# A minibinder on the surface of Dam methyltransferase

The surface this binder covers on DNA N-6-adenine-methyltransferase (Dam), a protein from ecological metagenomes, spans a short helix, the loop before it and neighboring strands. All structures and binding effects described here are computed, and none is measured.

Target sequence: MDRYWKTPPDLYQRLDAEFHFDHDPCPCPRPEGYNSLVLPWGRMNYCNPPFRKTDGNTHGPTAFVRKAIAEQAEGKSTVLLLPVQSYVNLLLEAGAELRSAGRTRFLEVDTGEPLPGPSPTFLAILKGKTP

Starting binder, 76 residues: QEGEEVILMIRLYQFIARHRRRRRAAGDENASMSSAERREARRLLRQLERLAREEFPDDPEVQRQIRIFRNYYRNN

A model of the two together, with the target as the first chain:
Amino acid sequence: MDRYWKTPPDLYQRLDAEFHFDHDPCPCPRPEGYNSLVLPWGRMNYCNPPFRKTDGNTHGPTAFVRKAIAEQAEGKSTVLLLPVQSYVNLLLEAGAELRSAGRTRFLEVDTGEPLPGPSPTFLAILKGKTP
Amino acid sequence: QEGEEVILMIRLYQFIARHRRRRRAAGDENASMSSAERREARRLLRQLERLAREEFPDDPEVQRQIRIFRNYYRNN
Repeated sequence: MDRYWKTPPDLYQRLDAEFHFDHDPCPCPRPEGYNSLVLPWGRMNYCNPPFRKTDGNTHGPTAFVRKAIAEQAEGKSTVLLLPVQSYVNLLLEAGAELRSAGRTRFLEVDTGEPLPGPSPTFLAILKGKTP
Repeated sequence: QEGEEVILMIRLYQFIARHRRRRRAAGDENASMSSAERREARRLLRQLERLAREEFPDDPEVQRQIRIFRNYYRNN
């Protein structure tokens, strides 16, 4: 229910060509009971988290930002696609590179149809810290 | 042009963070913005409001962000 927003395929393909993702902590659809916030992530992660808490999501994007920063301290890299909110400052303090993602038109998970009203989003690139 | 509103929003969040850091460093949680800070915040907020009116008049997320920044501006 709450994770019906898929990244547009052309945006994902461009990012994957640049970063070569091996893990998605926010799979669409989310498997029942899956909580990546308490699991280890991959080497190069793509994270398009839920943008708001809802009945089916107990965590919003801030929790994923904090988790990505914790994984960064363990040498793991993440590219996050995020709405603009105050955690921009957490990301900058962690050394993230920020890029505008323009107005992203997410897709409905079940139908693949574009959702109404594109959202202002940005990419945050956290490179894993070397040991 | 595309993503200009995103850049302005990022700059406004960076401004808020700088202002809060200055208040903490001075030990005065209630310190108002300086004249220079107020001019910067007003300029950025006016730019975002104009862009929203001209390009995104019915975008609820842009309006939500503007409300957050207006509230900070009024209360600080």

Each step makes one or more swaps in the current lead, the best design so far, and is compared with it.

## The binder's first helix

Is Val6→Thr + Ile10→Trp likely to strengthen binding? No, it probably weakens it. The binder's Val6 rests against the target's Val84, Ser100 and Pro120, and its Ile10 against the target's Val88. The variant has no reliable modelled position on the target. A hydroxyl in a largely nonpolar spot or the bulk of tryptophan could be responsible.

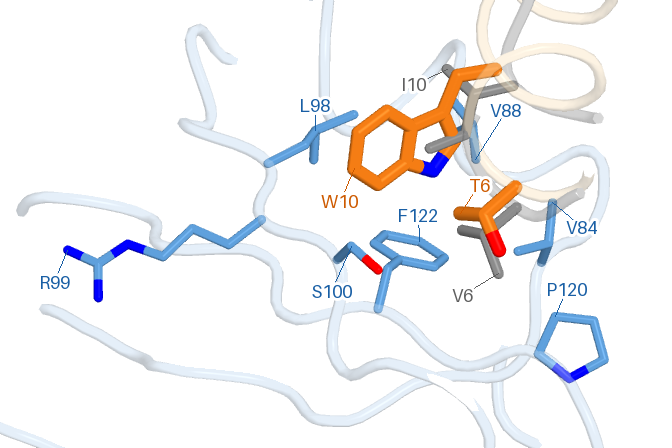
Val6→Thr + Ile10→Trp near Val84, Val88 and Pro120, with old side chains gray, new ones orange and target residues blue. Here and below, any dashes link polar atoms that lie close in one sampled model; the description keeps to bonds found in a majority of the models.

Is Gln14→Glu expected to be good or bad for binding? Neither. Both side chains lie against the target's Leu92, and their similar shape may explain the tie. Gln14 stays.

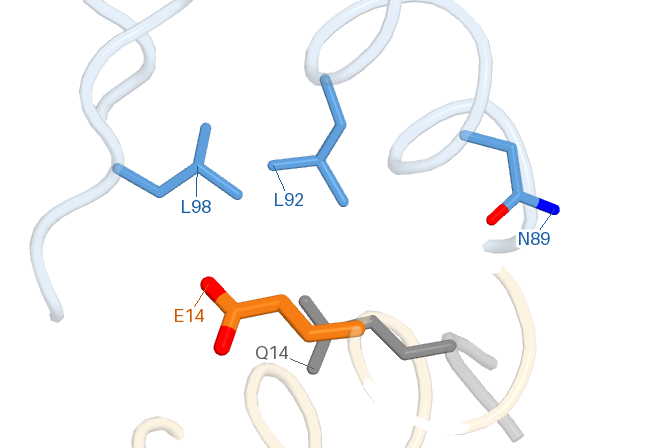
Gln14→Glu with the target's Asn89, Leu92 and Leu98.

Does Val6→Gln + Tyr13→Asn reduce the binder's predicted affinity? Yes, it seems to fall, and the docking becomes uncertain. The binder's Tyr13 normally covers the target's Val84, Gln85 and Ser86 and makes a backbone hydrogen bond with Asn89. Asparagine may be too short for that, while glutamine may be too long and polar to replace Val6.

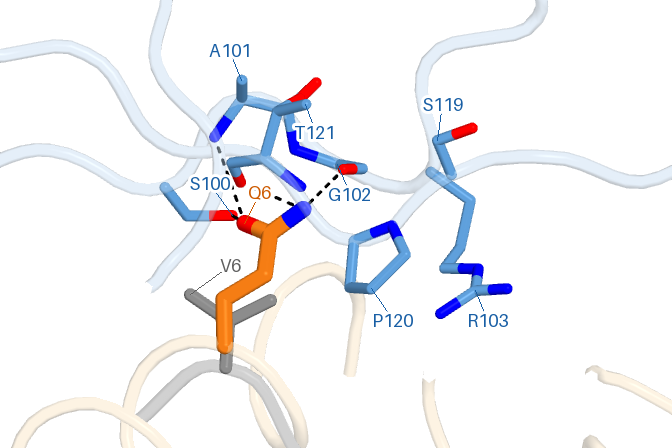
Val6→Gln with the target's Ser100, Gly102 and Pro120.

Relative to the current lead, is Tyr13→Leu + Ala17→Ser modelled as a tighter or a looser binder? Looser, with no dependable placement on the target. Leucine lacks the ring and hydroxyl of Tyr13, and serine adds polarity where the binder's Ala17 meets the target's Asn89. Either change could matter.

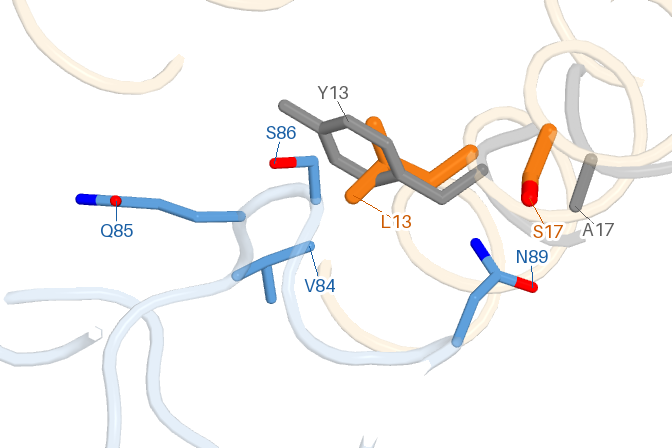
Tyr13→Leu + Ala17→Ser beside the target's Val84, Gln85, Ser86 and Asn89.

Does Glu5→Asp strengthen or weaken the predicted complex? It does neither. The shorter acid still forms a salt bridge with the target's Arg103, suggesting that charge matters more than length here. Glu5 remains.

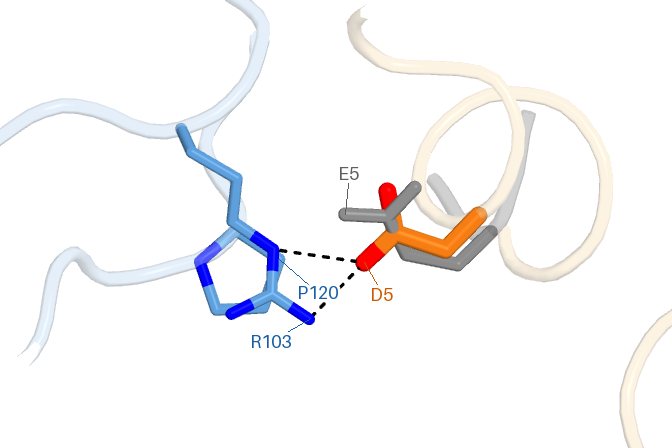
Glu5→Asp with the target's Arg103 and Pro120.

## Across from the target's helix

Is Tyr13→Arg likely to strengthen binding? No, it is probably neutral. Arginine keeps contact with the target's Gln85 and adds Val88, but gives up Val84, Ser86 and the bond with Asn89. The binder's Ile7 also reaches the target's Ser100. Arginine's long stem may partly stand in for the ring, but the current lead keeps tyrosine.

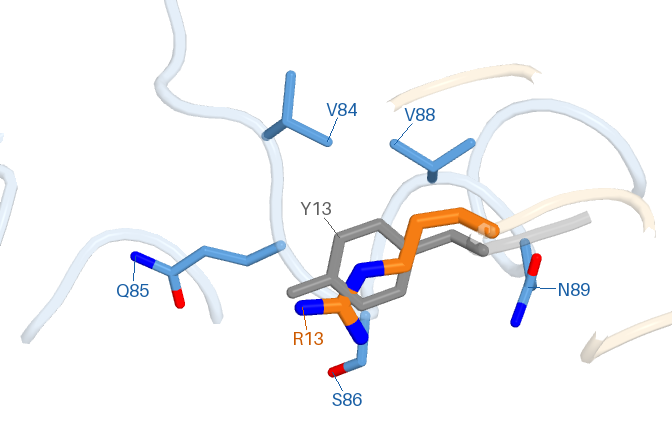
Tyr13→Arg among the target's Val84, Gln85, Ser86, Val88 and Asn89.

Good or bad for predicted binding: Ala17→His? Good, by a large margin, and the variant becomes the current lead. Where alanine touches the target's Asn89, histidine lies against Leu92 and Glu93, a mixed surface that plausibly suits a flat, polar ring.

The rest of the interface shifts too. The binder's Arg24 gains a salt bridge with Glu93, and its Tyr13 trades packing against Gln85 for Asn89. Its Asp59 loses a salt bridge with the target's Arg103, and its Gln65 a hydrogen bond to the Val84 backbone. The benefit may therefore come partly from a new seating of the binder.

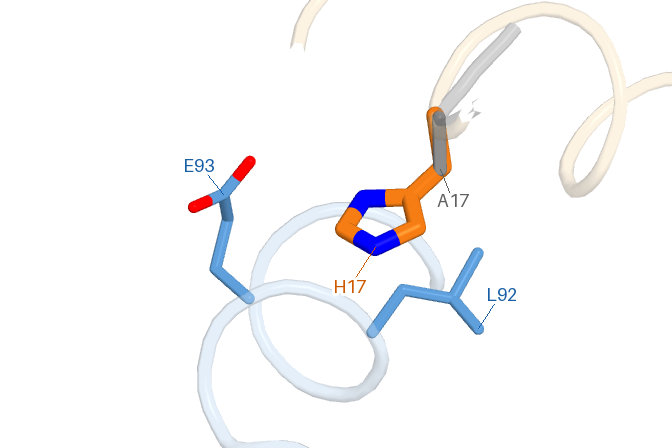
Ala17→His by the target's Leu92 and Glu93, with the old binder laid onto the new pose.

With His17 in place, does Gln14→Glu reduce predicted affinity? Yes, it now seems to decrease. Glutamate still touches the target's Leu92, the binder's Glu5 packs against Arg103, and the Asp59 and Gln65 bonds return. The contacts do not explain the drop, but a swap's effect evidently can depend on its background.

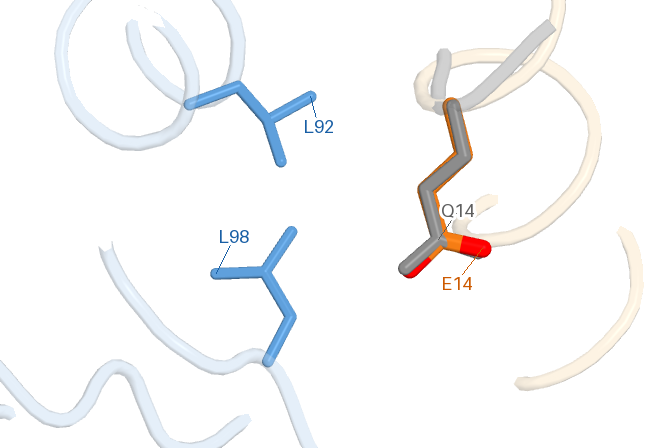
Gln14→Glu with the target's Leu92 and Leu98.

## The charged flanks and the surface between

Is Glu5→Ala + Arg20→His expected to bind more tightly or more loosely than the current lead? More loosely. The binder loses Glu5's salt bridge with the target's Arg103 and Arg20's glancing contact with Asn89. Its Phe56 gains the target's Pro118 and Ser119, Ile10 leaves Leu98, and Tyr13 slips from Asn89 back to Gln85. The missing charge pair is a plausible cause, though it is not isolated.

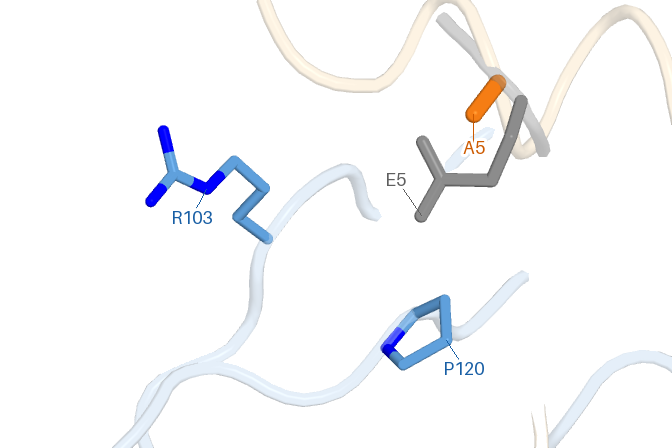
Glu5→Ala with the target's Arg103 and Pro120.

Does Glu5→Leu + Arg24→His strengthen or weaken the modelled complex? It weakens it greatly. Leucine touches the target's Pro120 instead of pairing with Arg103, and histidine makes no lasting contact in place of the bridge to Glu93. Losing a salt bridge on each flank probably outweighs the new nonpolar contact.

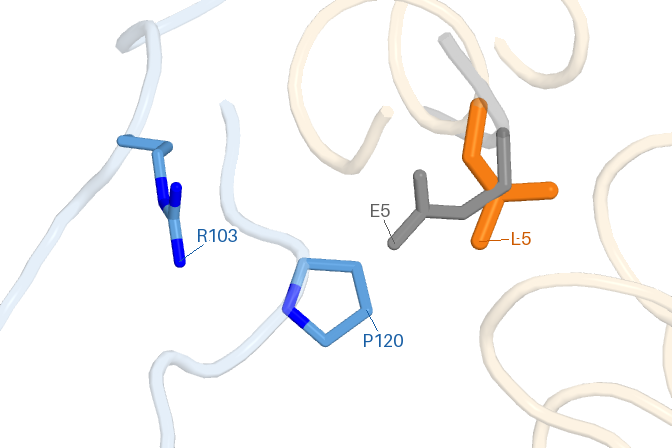
Glu5→Leu with the target's Arg103 and Pro120.

Is Gln14→Asn likely to strengthen binding? No, it probably weakens it severely. Glutamine leans on the target's Leu92, whereas the variant, just one methylene shorter, cannot be placed with confidence. That one contact hardly explains so large an effect.

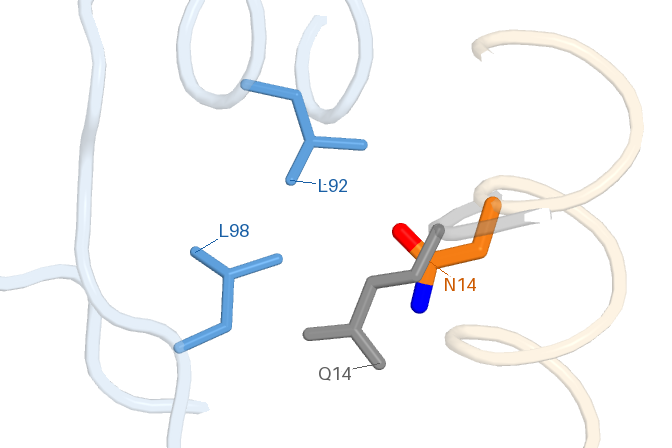
Gln14→Asn with the target's Leu92 and Leu98.

Good or bad for binding: Glu2→Met + Ile10→Met? Very bad, by prediction. The binder's position 2 exchanges contact with the target's Arg103 for a backbone hydrogen bond with Ser100. Position 10 keeps the target's Phe122 but loses Leu98, and Tyr13 stops packing against Asn89, although Val6, Met9 and Tyr13 each gain another contact. Flexible methionine may fit less snugly than branched isoleucine, or the acid near Arg103 may be missed.

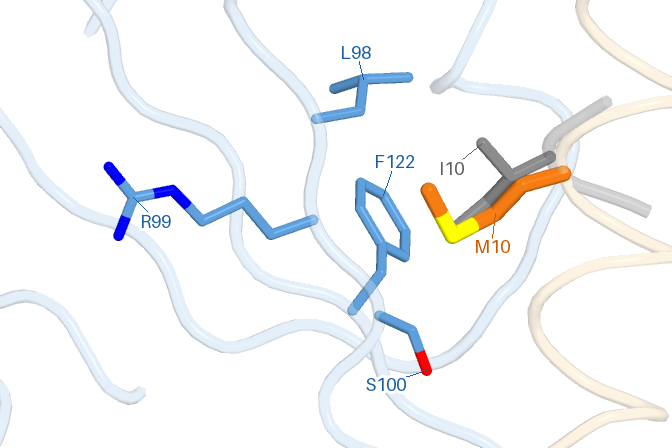
Ile10→Met with the target's Leu98, Ser100 and Phe122.

Does Tyr13→Lys + Phe56→Tyr reduce the binder's computed affinity? Yes, sharply, and no convincing complex emerges. In the current lead, Tyr13 spans the target's Val84, Ser86, Val88 and Asn89, while the binder's loop residue Phe56 lies against Arg103. Since arginine is tolerated at position 13 in the starting design, positive charge alone is a doubtful explanation. Lysine's narrower shape or the added hydroxyl at 56 may be at fault.

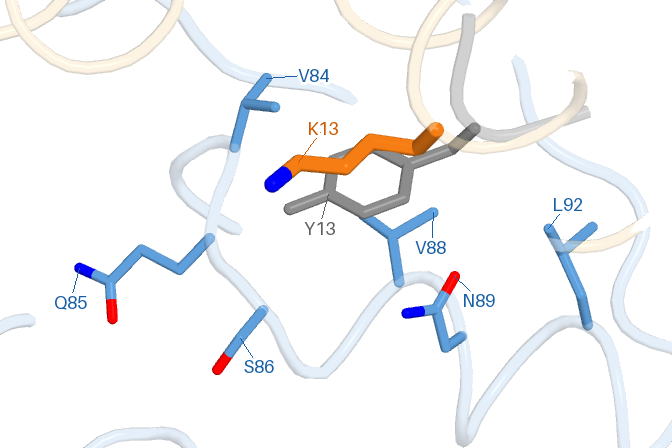
Tyr13→Lys among the target's Val84, Ser86, Val88 and Asn89.

## The binder's third helix

Is Gln1→Asn + Ile68→Tyr a tighter or a looser binder in the model? Tighter, and both swaps enter the current lead. Neither residue at position 1 holds the target, and nor does Ile68, but Tyr68 extends from the third helix to hydrogen-bond with the target's Asn89. That bond is the likelier cause, though the swaps are only tried together.

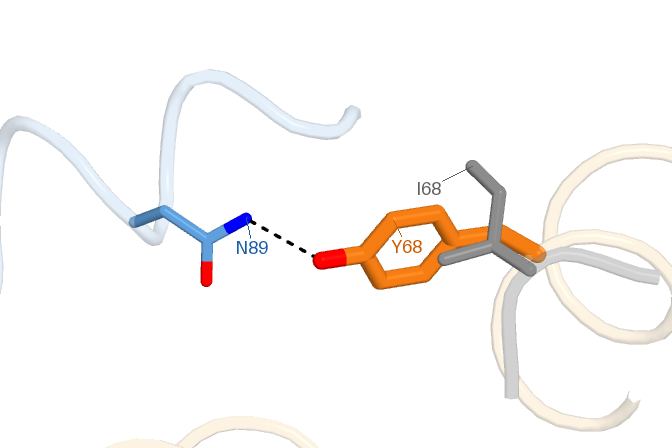
Ile68→Tyr with the target's Asn89.

Does Glu61→Thr strengthen or weaken the predicted complex? It strengthens it, and the swap is carried forward. Glutamate only grazes the target's Gln85, while threonine settles against Pro120, whose nonpolar ring may prefer a small, uncharged neighbor. The gain comes even though the binder's Val6 and Ile10 lose the target's Phe122, and Tyr13 loses Val84.

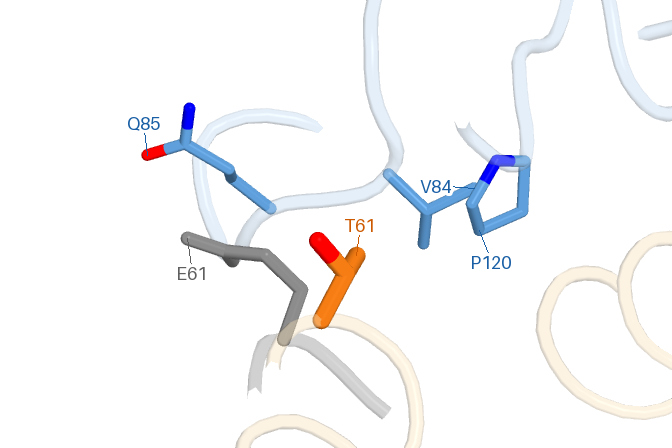
Glu61→Thr with the target's Val84, Gln85 and Pro120.

Is Gln14→Asp + Phe69→His likely to strengthen binding? Yes, likely, and the pair joins the current lead. Aspartate merely brushes the target's Leu92, and neither residue at the binder's position 69 makes lasting contact. The contacts leave this gain unexplained, and neither swap can be credited alone.

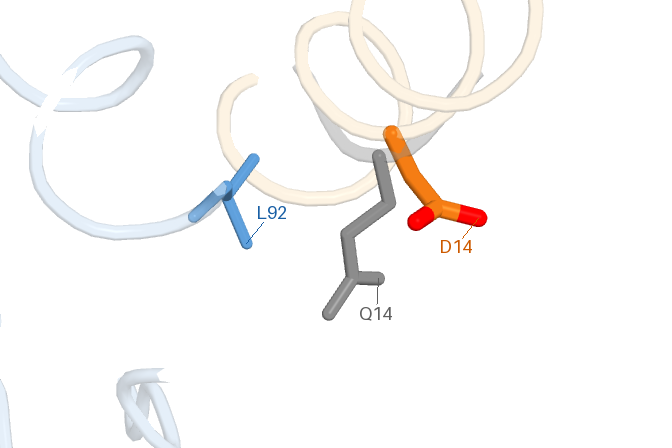
Gln14→Asp with the target's Leu92.

## Around the target's Val84 and Pro120

Is Val6→Ile + Met9→Leu predicted to be good or bad for binding? Very bad. Isoleucine keeps valine's contacts with the target's Ser100, Gly102 and Pro120 and adds Thr121. Leucine keeps Val84 but loses methionine's reach to Pro120. Both swaps preserve nonpolar character, so shape is the probable problem.

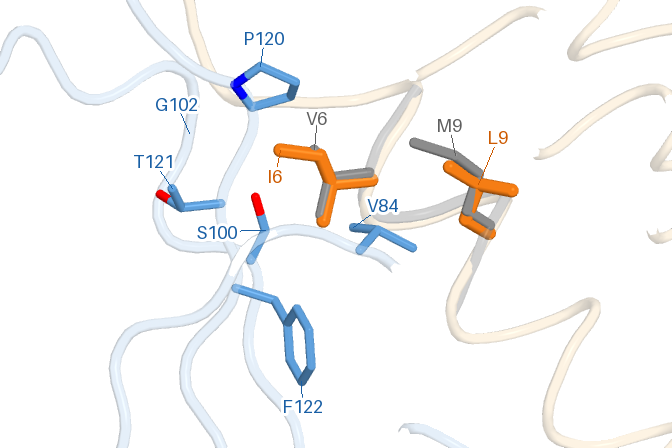
Val6→Ile + Met9→Leu with the target's Val84, Ser100, Pro120 and Thr121.

Does Met9→Ala + Asp59→Glu reduce predicted affinity? Yes, it seems to decrease. Alanine touches the target's Val84 but not Pro120, and the binder's Glu59 fails to keep the Arg103 salt bridge that Asp59 has regained in the current lead. The binder's Thr61 also leaves Pro120 as Glu5 meets it, and Val6 trades Gly102 for Thr121 and Phe122. Either the lost packing or the lost bridge could account for the decline.

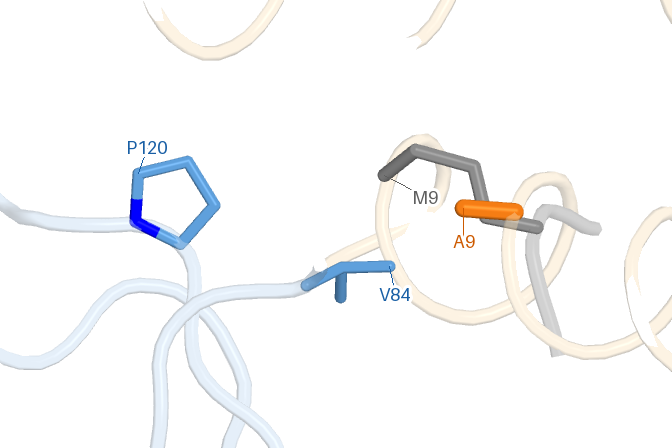
Met9→Ala with the target's Val84 and Pro120.

## What this surface asks of a binder

The best design overall carries Gln1→Asn + Gln14→Asp + Ala17→His + Glu61→Thr + Ile68→Tyr + Phe69→His. It is predicted to bind far better than the starting design, with a confidently modelled interface.

Final binder: NEGEEVILMIRLYDFIHRHRRRRRAAGDENASMSSAERREARRLLRQLERLAREEFPDDPTVQRQIRYHRNYYRNN

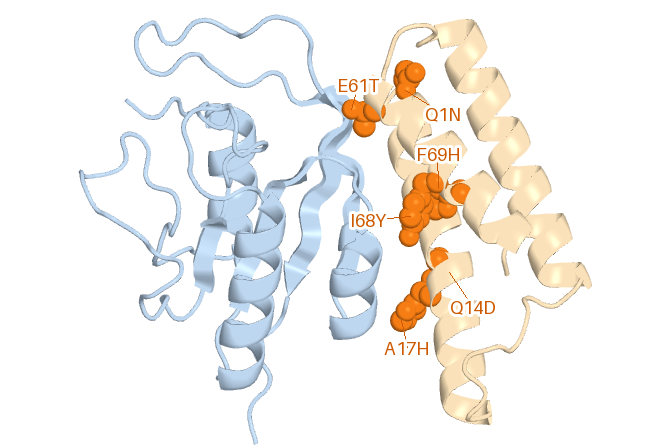
The final complex, with the target pale blue, the binder pale orange and the side chains that differ from the start as orange spheres.

The predictions favor a closely fitted, mostly nonpolar center. The binder's Val6 sits on the target's Ser100, Gly102 and Pro120, Ile7 on Ser100, Met9 on Val84 and Pro120, and Ile10 on Leu98. From the third helix, a small Thr61 meets Pro120 and Gln65 meets Val84.

Along the target's helix, they favor rings with polar groups. The binder's His17 covers Leu92, Tyr68 hydrogen-bonds to Asn89, and Tyr13 packs against Ser86, Val88 and Asn89 while bonding to the Gln85 and Ser86 backbone. On the flanks they favor complementary charge: acids at binder positions 5 and 59 pair with the target's Arg103, against which Phe56 also rests, and Arg24 pairs with Glu93.

They argue against removing those salt bridges, reshaping positions 6, 9 and 10, or putting asparagine, leucine or lysine at 13, though all this evidence comes from paired swaps. Position 14 follows no simple rule: asparagine is strongly disfavored, glutamate depends on its background, and aspartate is favored only as tested, alongside His69.